# Nanobody variants against a DUF551 domain-containing protein

A methionine, with its long, flexible, nonpolar side chain, sits in a loop of the target, a DUF551 domain-containing protein from Enterobacterales. The site around it spans both loops and strands.

Target sequence: MNWTSVKFKMPETTKMISWFIVNTAKGVGVTTYSPLDGFSTTVFIDNSEYHGVEVTHWIPIPPPPAE

Starting nanobody (VHH): EVQLVESGGGLVKPGGSLRLSCAASGFTFSDYYMAWFRQAPGKEREFVSAINGRGNTFYADSVKGRFTISRDNAKNSLYLQMNSLRAEDTAVYYCAAGKNVPTSFEWDYWGQGTLVTVSS

Predicted structure:
Amino acid sequence: MNWTSVKFKMPETTKMISWFIVNTAKGVGVTTYSPLDGFSTTVFIDNSEYHGVEVTHWIPIPPPPAE
Amino acid sequence: EVQLVESGGGLVKPGGSLRLSCAASGFTFSDYYMAWFRQAPGKEREFVSAINGRGNTFYADSVKGRFTISRDNAKNSLYLQMNSLRAEDTAVYYCAAGKNVPTSFEWDYWGQGTLVTVSS
Repeated sequence: MNWTSVKFKMPETTKMISWFIVNTAKGVGVTTYSPLDGFSTTVFIDNSEYHGVEVTHWIPIPPPPAE
Repeated sequence: EVQLVESGGGLVKPGGSLRLSCAASGFTFSDYYMAWFRQAPGKEREFVSAINGRGNTFYADSVKGRFTISRDNAKNSLYLQMNSLRAEDTAVYYCAAGKNVPTSFEWDYWGQGTLVTVSS
């Protein structure tokens, strides 16, 4: 799995809101992306919620395993 | 008092075009996400398109490439240009406004709707 930098491109999504694995200055976590607004600056890392956090890189959440 | 008033609906033949307008008042228009929804007879209301205060847009797959959402923040107005209309586009079209849509998934205000009929 390779990180994609937000400076290179943003996700291509078909939904108004989608979740992504993200890298931030506070660590690796998850947040939402919207084609309307980009990545949310509220990021969830380990059971904690961080506010005002910028995403630098992202990875798509993989689909569930087959079967 | 918040008001959203749609206009521009009517009868049009397949392949034709219409432009819908929504006049907004009672809130700071540029701070709100705006959207168009539609409801065909006997169906649930469905999302058509949305636009944020900065002009970034999003479209349902069924209308992408045929419809164009736009806004004029100086005139407190939202627009929907509908091209290449098909019979399945027949519906009442609603204007909606929401402050925190990507976070809350809620649209705070709705218009009364304008009817678009696409028929031979």

All structures and binding outcomes here are computed predictions, not assay results. Numbering runs sequentially along each chain, without an antibody scheme. Every swap is in the binder, and each variant is compared with the parent sequence, the best design so far.

## CDR2 and CDR3 positions

The first variant, F to L at position 58 in CDR2, ranks about level with the starting design. Neither can be placed reliably on the target, and the swap is dropped.

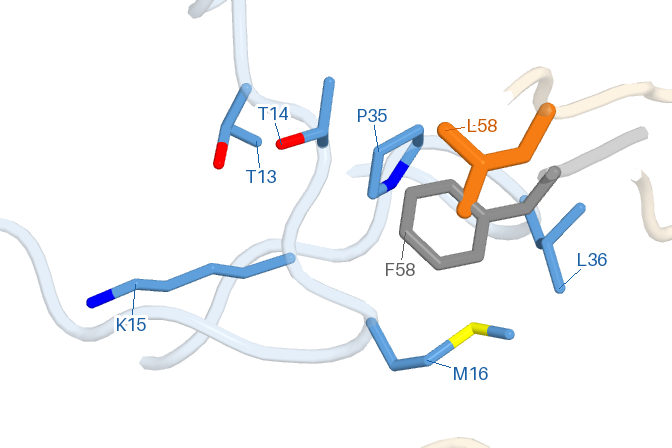
F to L at position 58, with the old side chain gray, the new one orange, and target T14, M16, P35 and L36 blue. Dashes in these pictures mark polar contacts in a single prediction; the discussion ignores those that don't recur across predictions.

Pairing R to W at position 54 in CDR2 with F to L at position 105 in CDR3 leaves the ranking essentially unchanged. There is still no dependable complex to interpret, and the parent sequence stays.

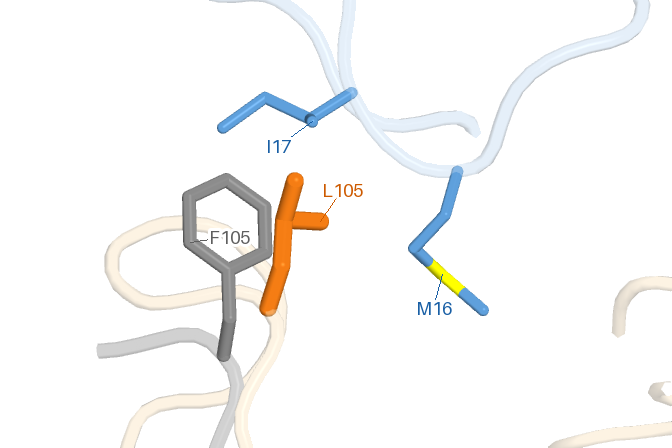
F to L at position 105, beside target M16 and I17.

With F to L at position 58 and V to T at position 101 in CDR3, the nanobody is predicted to bind far better. A defined complex emerges, in which binder L58 rests against target T14 and P35, while binder T101 only grazes target I17. Since L58 alone made no difference, the polar threonine appears decisive in this background, though its slim contact does not explain why. Both swaps carry forward.

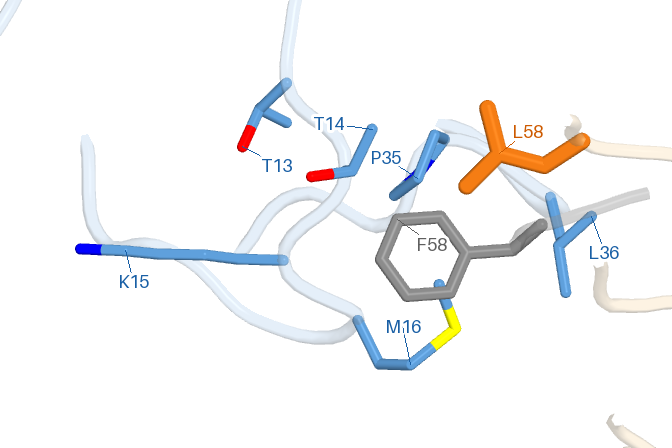
F to L at position 58, near target T14, M16 and P35.

## Around target M16 and L36

Combining I to L at position 51 in CDR2 with F to Y at position 105 ranks far lower. In the parent sequence, I51 just brushes target L36, and F105 lies against target M16 and I17. The variant has no reliable placement. An added hydroxyl may suit that nonpolar patch poorly, but either swap could be responsible.

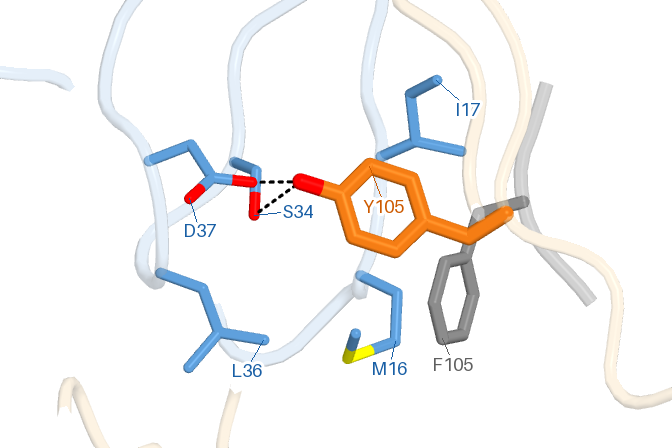
F to Y at position 105, with target M16, I17 and L36.

The calculation strongly disfavors A to V at position 50 in CDR2 together with T to Q at position 101. Binder A50 had fitted against target M16, with binder T101 at the fringe of target I17; now the binding mode is uncertain. Both replacements are larger, so crowding is plausible.

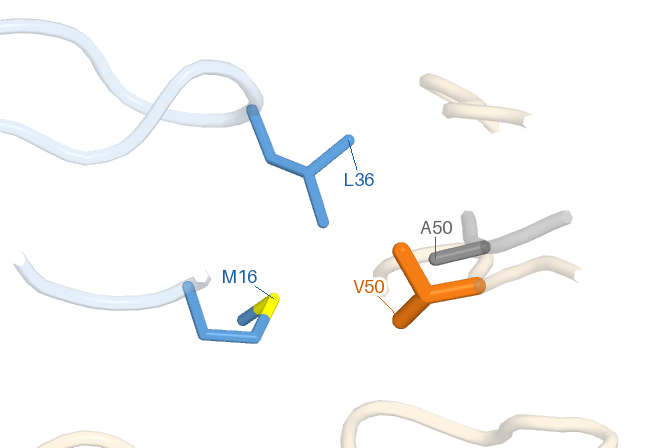
A to V at position 50, beside target M16 and L36.

A variant with N to K at position 52 in CDR2 and F to W at position 105 is predicted to bind far worse. The parent's N52 contacts target L36 and hydrogen bonds to its backbone and to target D37. No clear complex survives. Lysine may be too long to reproduce those bonds, and tryptophan too bulky beside target M16 and I17.

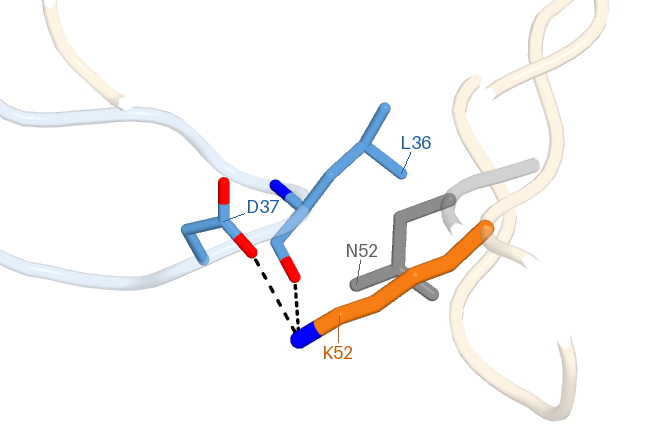
N to K at position 52, beside target L36 and D37.

Swapping Y to L at position 33 in CDR1 and W to L at position 107 in CDR3 lowers the rank sharply. Both original rings touch target M16, and binder Y33 also meets target L36 and D37 and hydrogen bonds to target S34 and D37. Leucine offers less surface and no hydroxyl, which may be why the variant lacks a settled position.

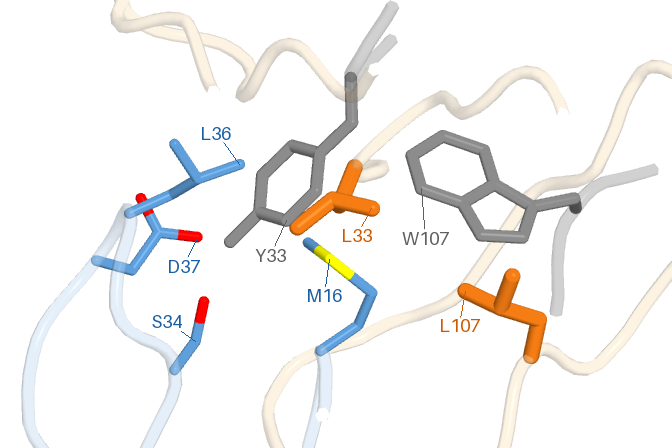
Y to L at position 33 and W to L at position 107, with target M16, S34, L36 and D37.

Next, I to V at position 51 with T to N at position 101 ranks lower. These positions still only skim target L36 and I17, respectively, and binder F47 gains contact with target M16. The contacts do not account for the decline.

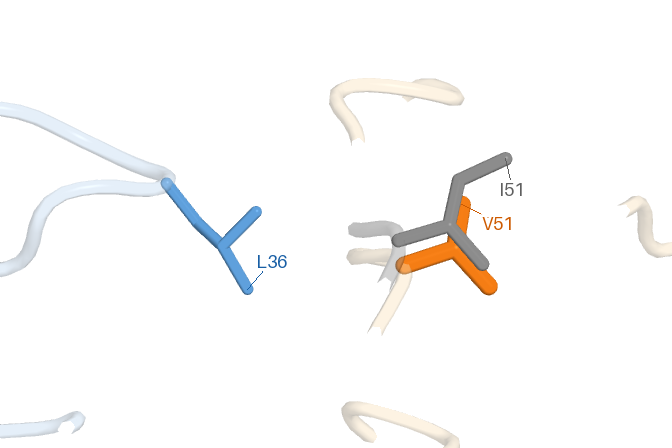
I to V at position 51, beside target L36.

Predicted binding worsens with Y to R at position 33 and N to I at position 56 in CDR2. Of the tyrosine's partners, arginine keeps only target L36. Isoleucine gives up a hydrogen bond to the target L36 backbone for marginal contact with target P35 and L36. Nearby packing shifts, and binder R54 loses its salt bridge to target D37. The lost polar bonds are a likely cost.

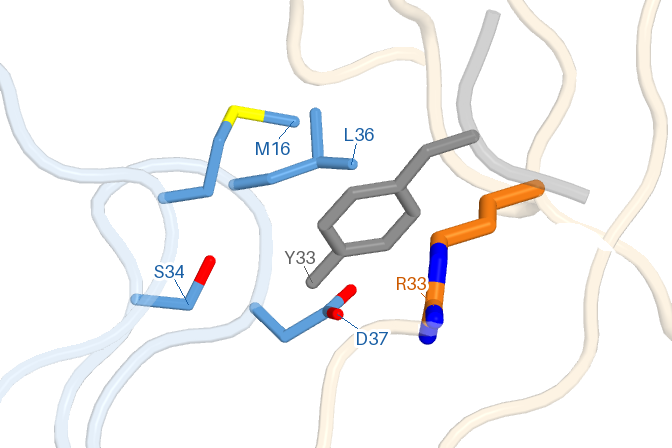
Y to R at position 33, with target M16, S34, L36 and D37.

The variant carrying L to V at position 58 and F to V at position 105 ranks far lower. It has no trustworthy arrangement on the target. Valine is nonpolar but short, and may fail to reach target T14 and P35 from the first position, or target M16 and I17 from the second.

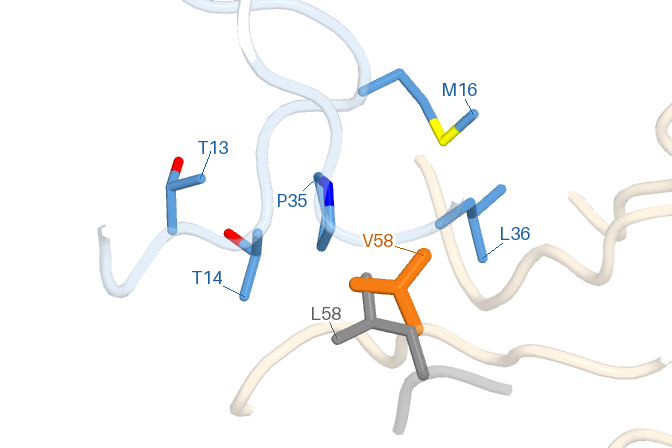
L to V at position 58, near target T14, M16 and P35.

Together, N to S at position 52 and F to I at position 105 are heavily disfavored. The complex is again unresolved. Serine may fall short of the asparagine's bonds to target L36 and D37, while isoleucine lacks the flat ring that lay against target M16 and I17.

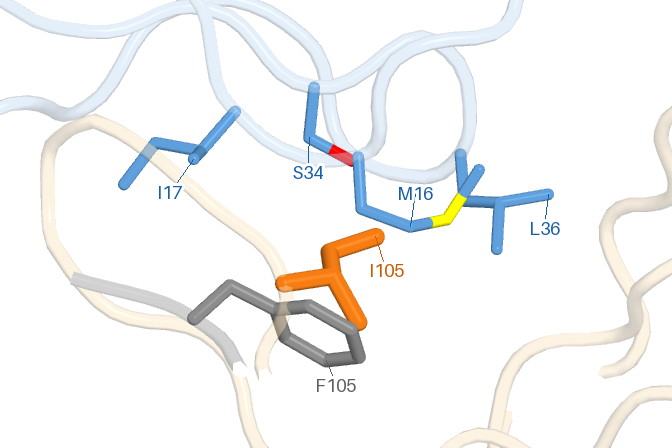
F to I at position 105, with the variant overlaid on the parent's pose, near target M16 and I17.

## The target's strands and the interface rim

Introducing T to R at position 103 in CDR3 and F to N at position 105 gives a lower rank. Position 103 trades packing against target W19 and F44 for a salt bridge to target E49, and binder N105 makes no lasting contact. Binder Y33 also loses its hydrogen bonds. The salt bridge and some new packing on target I17 and L36 apparently fail to compensate. The parent sequence still carries only the L58 and T101 swaps.

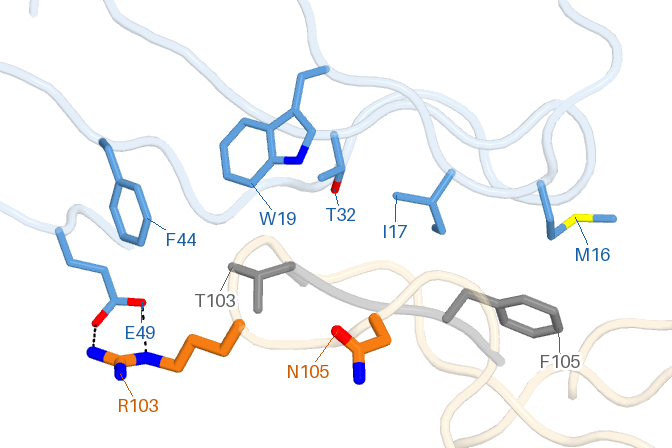
T to R at position 103 and F to N at position 105, with target M16, I17, W19, F44 and E49.

A single swap, N to K at position 100 in CDR3, is predicted to bind better. The asparagine hardly reached target D37, whereas lysine hydrogen bonds to target T32 and lies against target S34. Its greater length probably brings these strand residues within range. K100 enters the parent sequence.

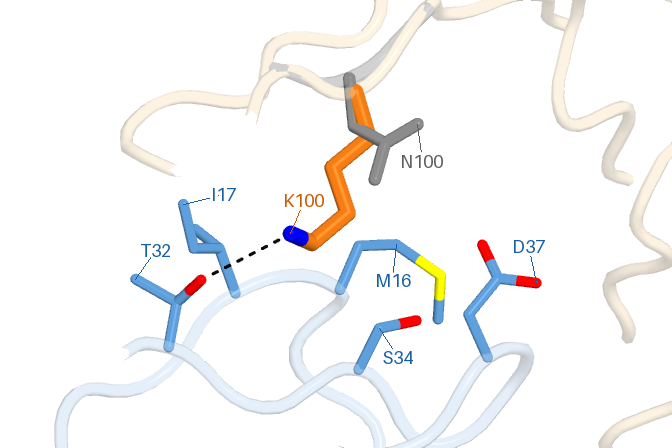
N to K at position 100, with target T32, S34 and D37.

The calculation is about neutral on Y to F at position 33 with P to D at position 102 in CDR3. Phenylalanine keeps the ring's packing but loses the hydrogen bonds to target S34 and D37. Aspartate retains the proline's contacts with target T32 and T42 and adds hydrogen bonds to target S40 and T42. Binder K100 exchanges its bond to target T32 for a salt bridge to target D37. Gains and losses may cancel, and neither swap is kept.

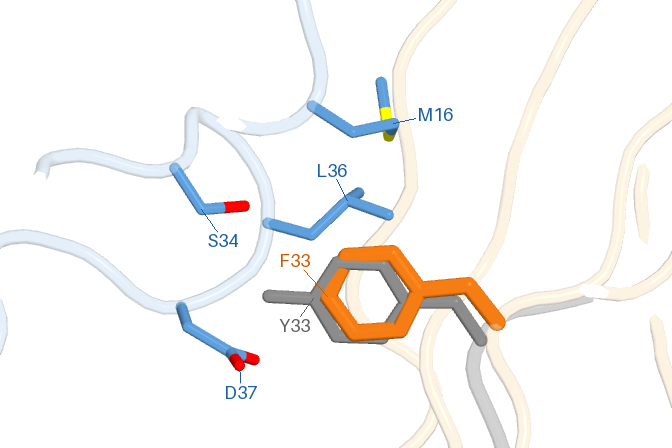
Y to F at position 33, with target M16, S34, L36 and D37.

With N to T at position 56 and K to L at position 100, the design ranks higher. Threonine rests against target L36 instead of bonding to its backbone, and leucine leaves target T32 and S34 for target I17. Nonpolar contact plausibly suits these two aliphatic partners, although neither swap is tested alone. Both carry forward.

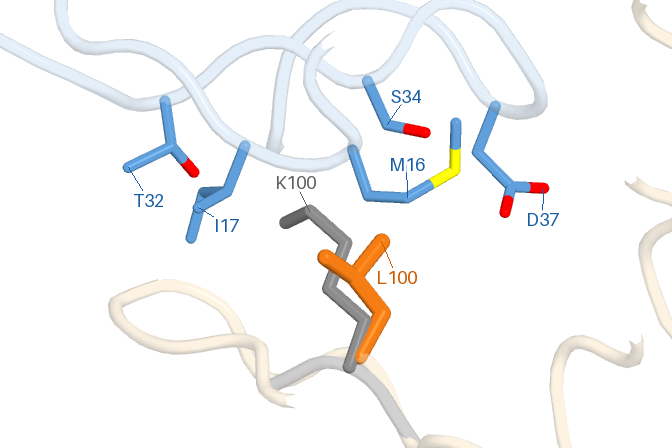
K to L at position 100, with target I17, T32 and S34.

Changing G to S at position 53 in CDR2 and K to L at position 99 in CDR3 is disfavored. Neither position holds a consistent target contact before or after, and binder L100 gains one with target D37. The contacts leave the result unexplained, and the swaps are dropped.

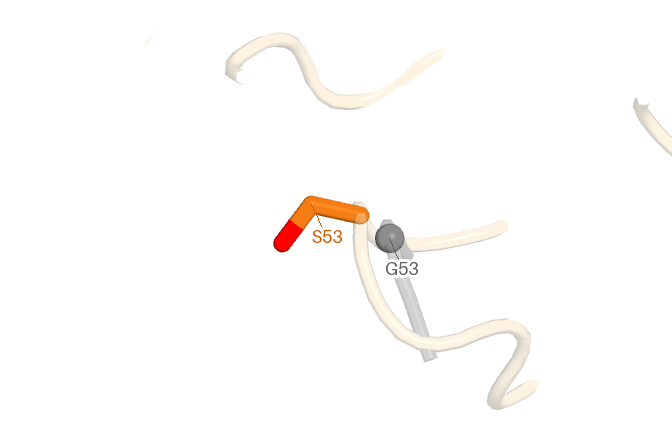
G to S at position 53, with no target residue near enough to draw.

## The whole interface

The best design combines N to T at position 56, F to L at position 58, N to L at position 100 and V to T at position 101. It ranks far higher than the start and has a confidently predicted interface.

Final sequence: EVQLVESGGGLVKPGGSLRLSCAASGFTFSDYYMAWFRQAPGKEREFVSAINGRGTTLYADSVKGRFTISRDNAKNSLYLQMNSLRAEDTAVYYCAAGKLTPTSFEWDYWGQGTLVTVSS

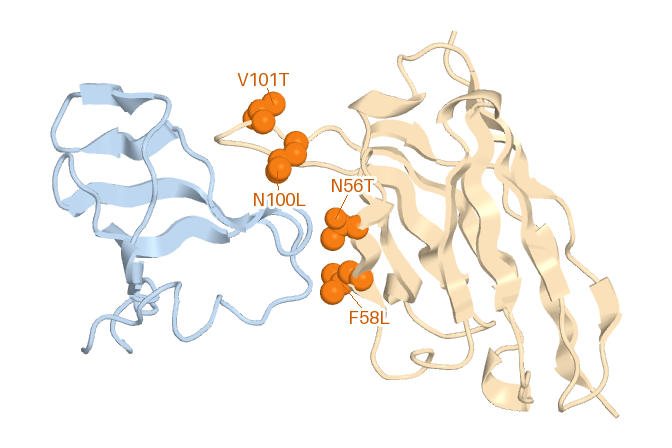
The final complex, with the target pale blue, the binder pale orange and side chains that differ from the start as orange spheres.

The predictions favor a binder that surrounds target M16 with a small residue at position 50 and aromatic rings at 33, 105 and 107. Beside this nonpolar cluster, target D37 takes hydrogen bonds from binder Y33 and N52 and a salt bridge from binder R54. Phenylalanine at 33 is tolerated alongside aspartate at 102.

Around that center, the favored design uses medium-sized side chains for packing: leucine at 58 for target T14 and P35, leucine at 100 for target I17, threonine at 56 for target L36, and threonine at 103 for target W19 and F44. The backbone at 102 bonds to target T32, and threonine at 101 is preferred despite scant contact.

The calculations argue against replacing binder F105 or N52, enlarging position 50, or removing the rings at 33 and 107, although each of these cautions rests on paired swaps.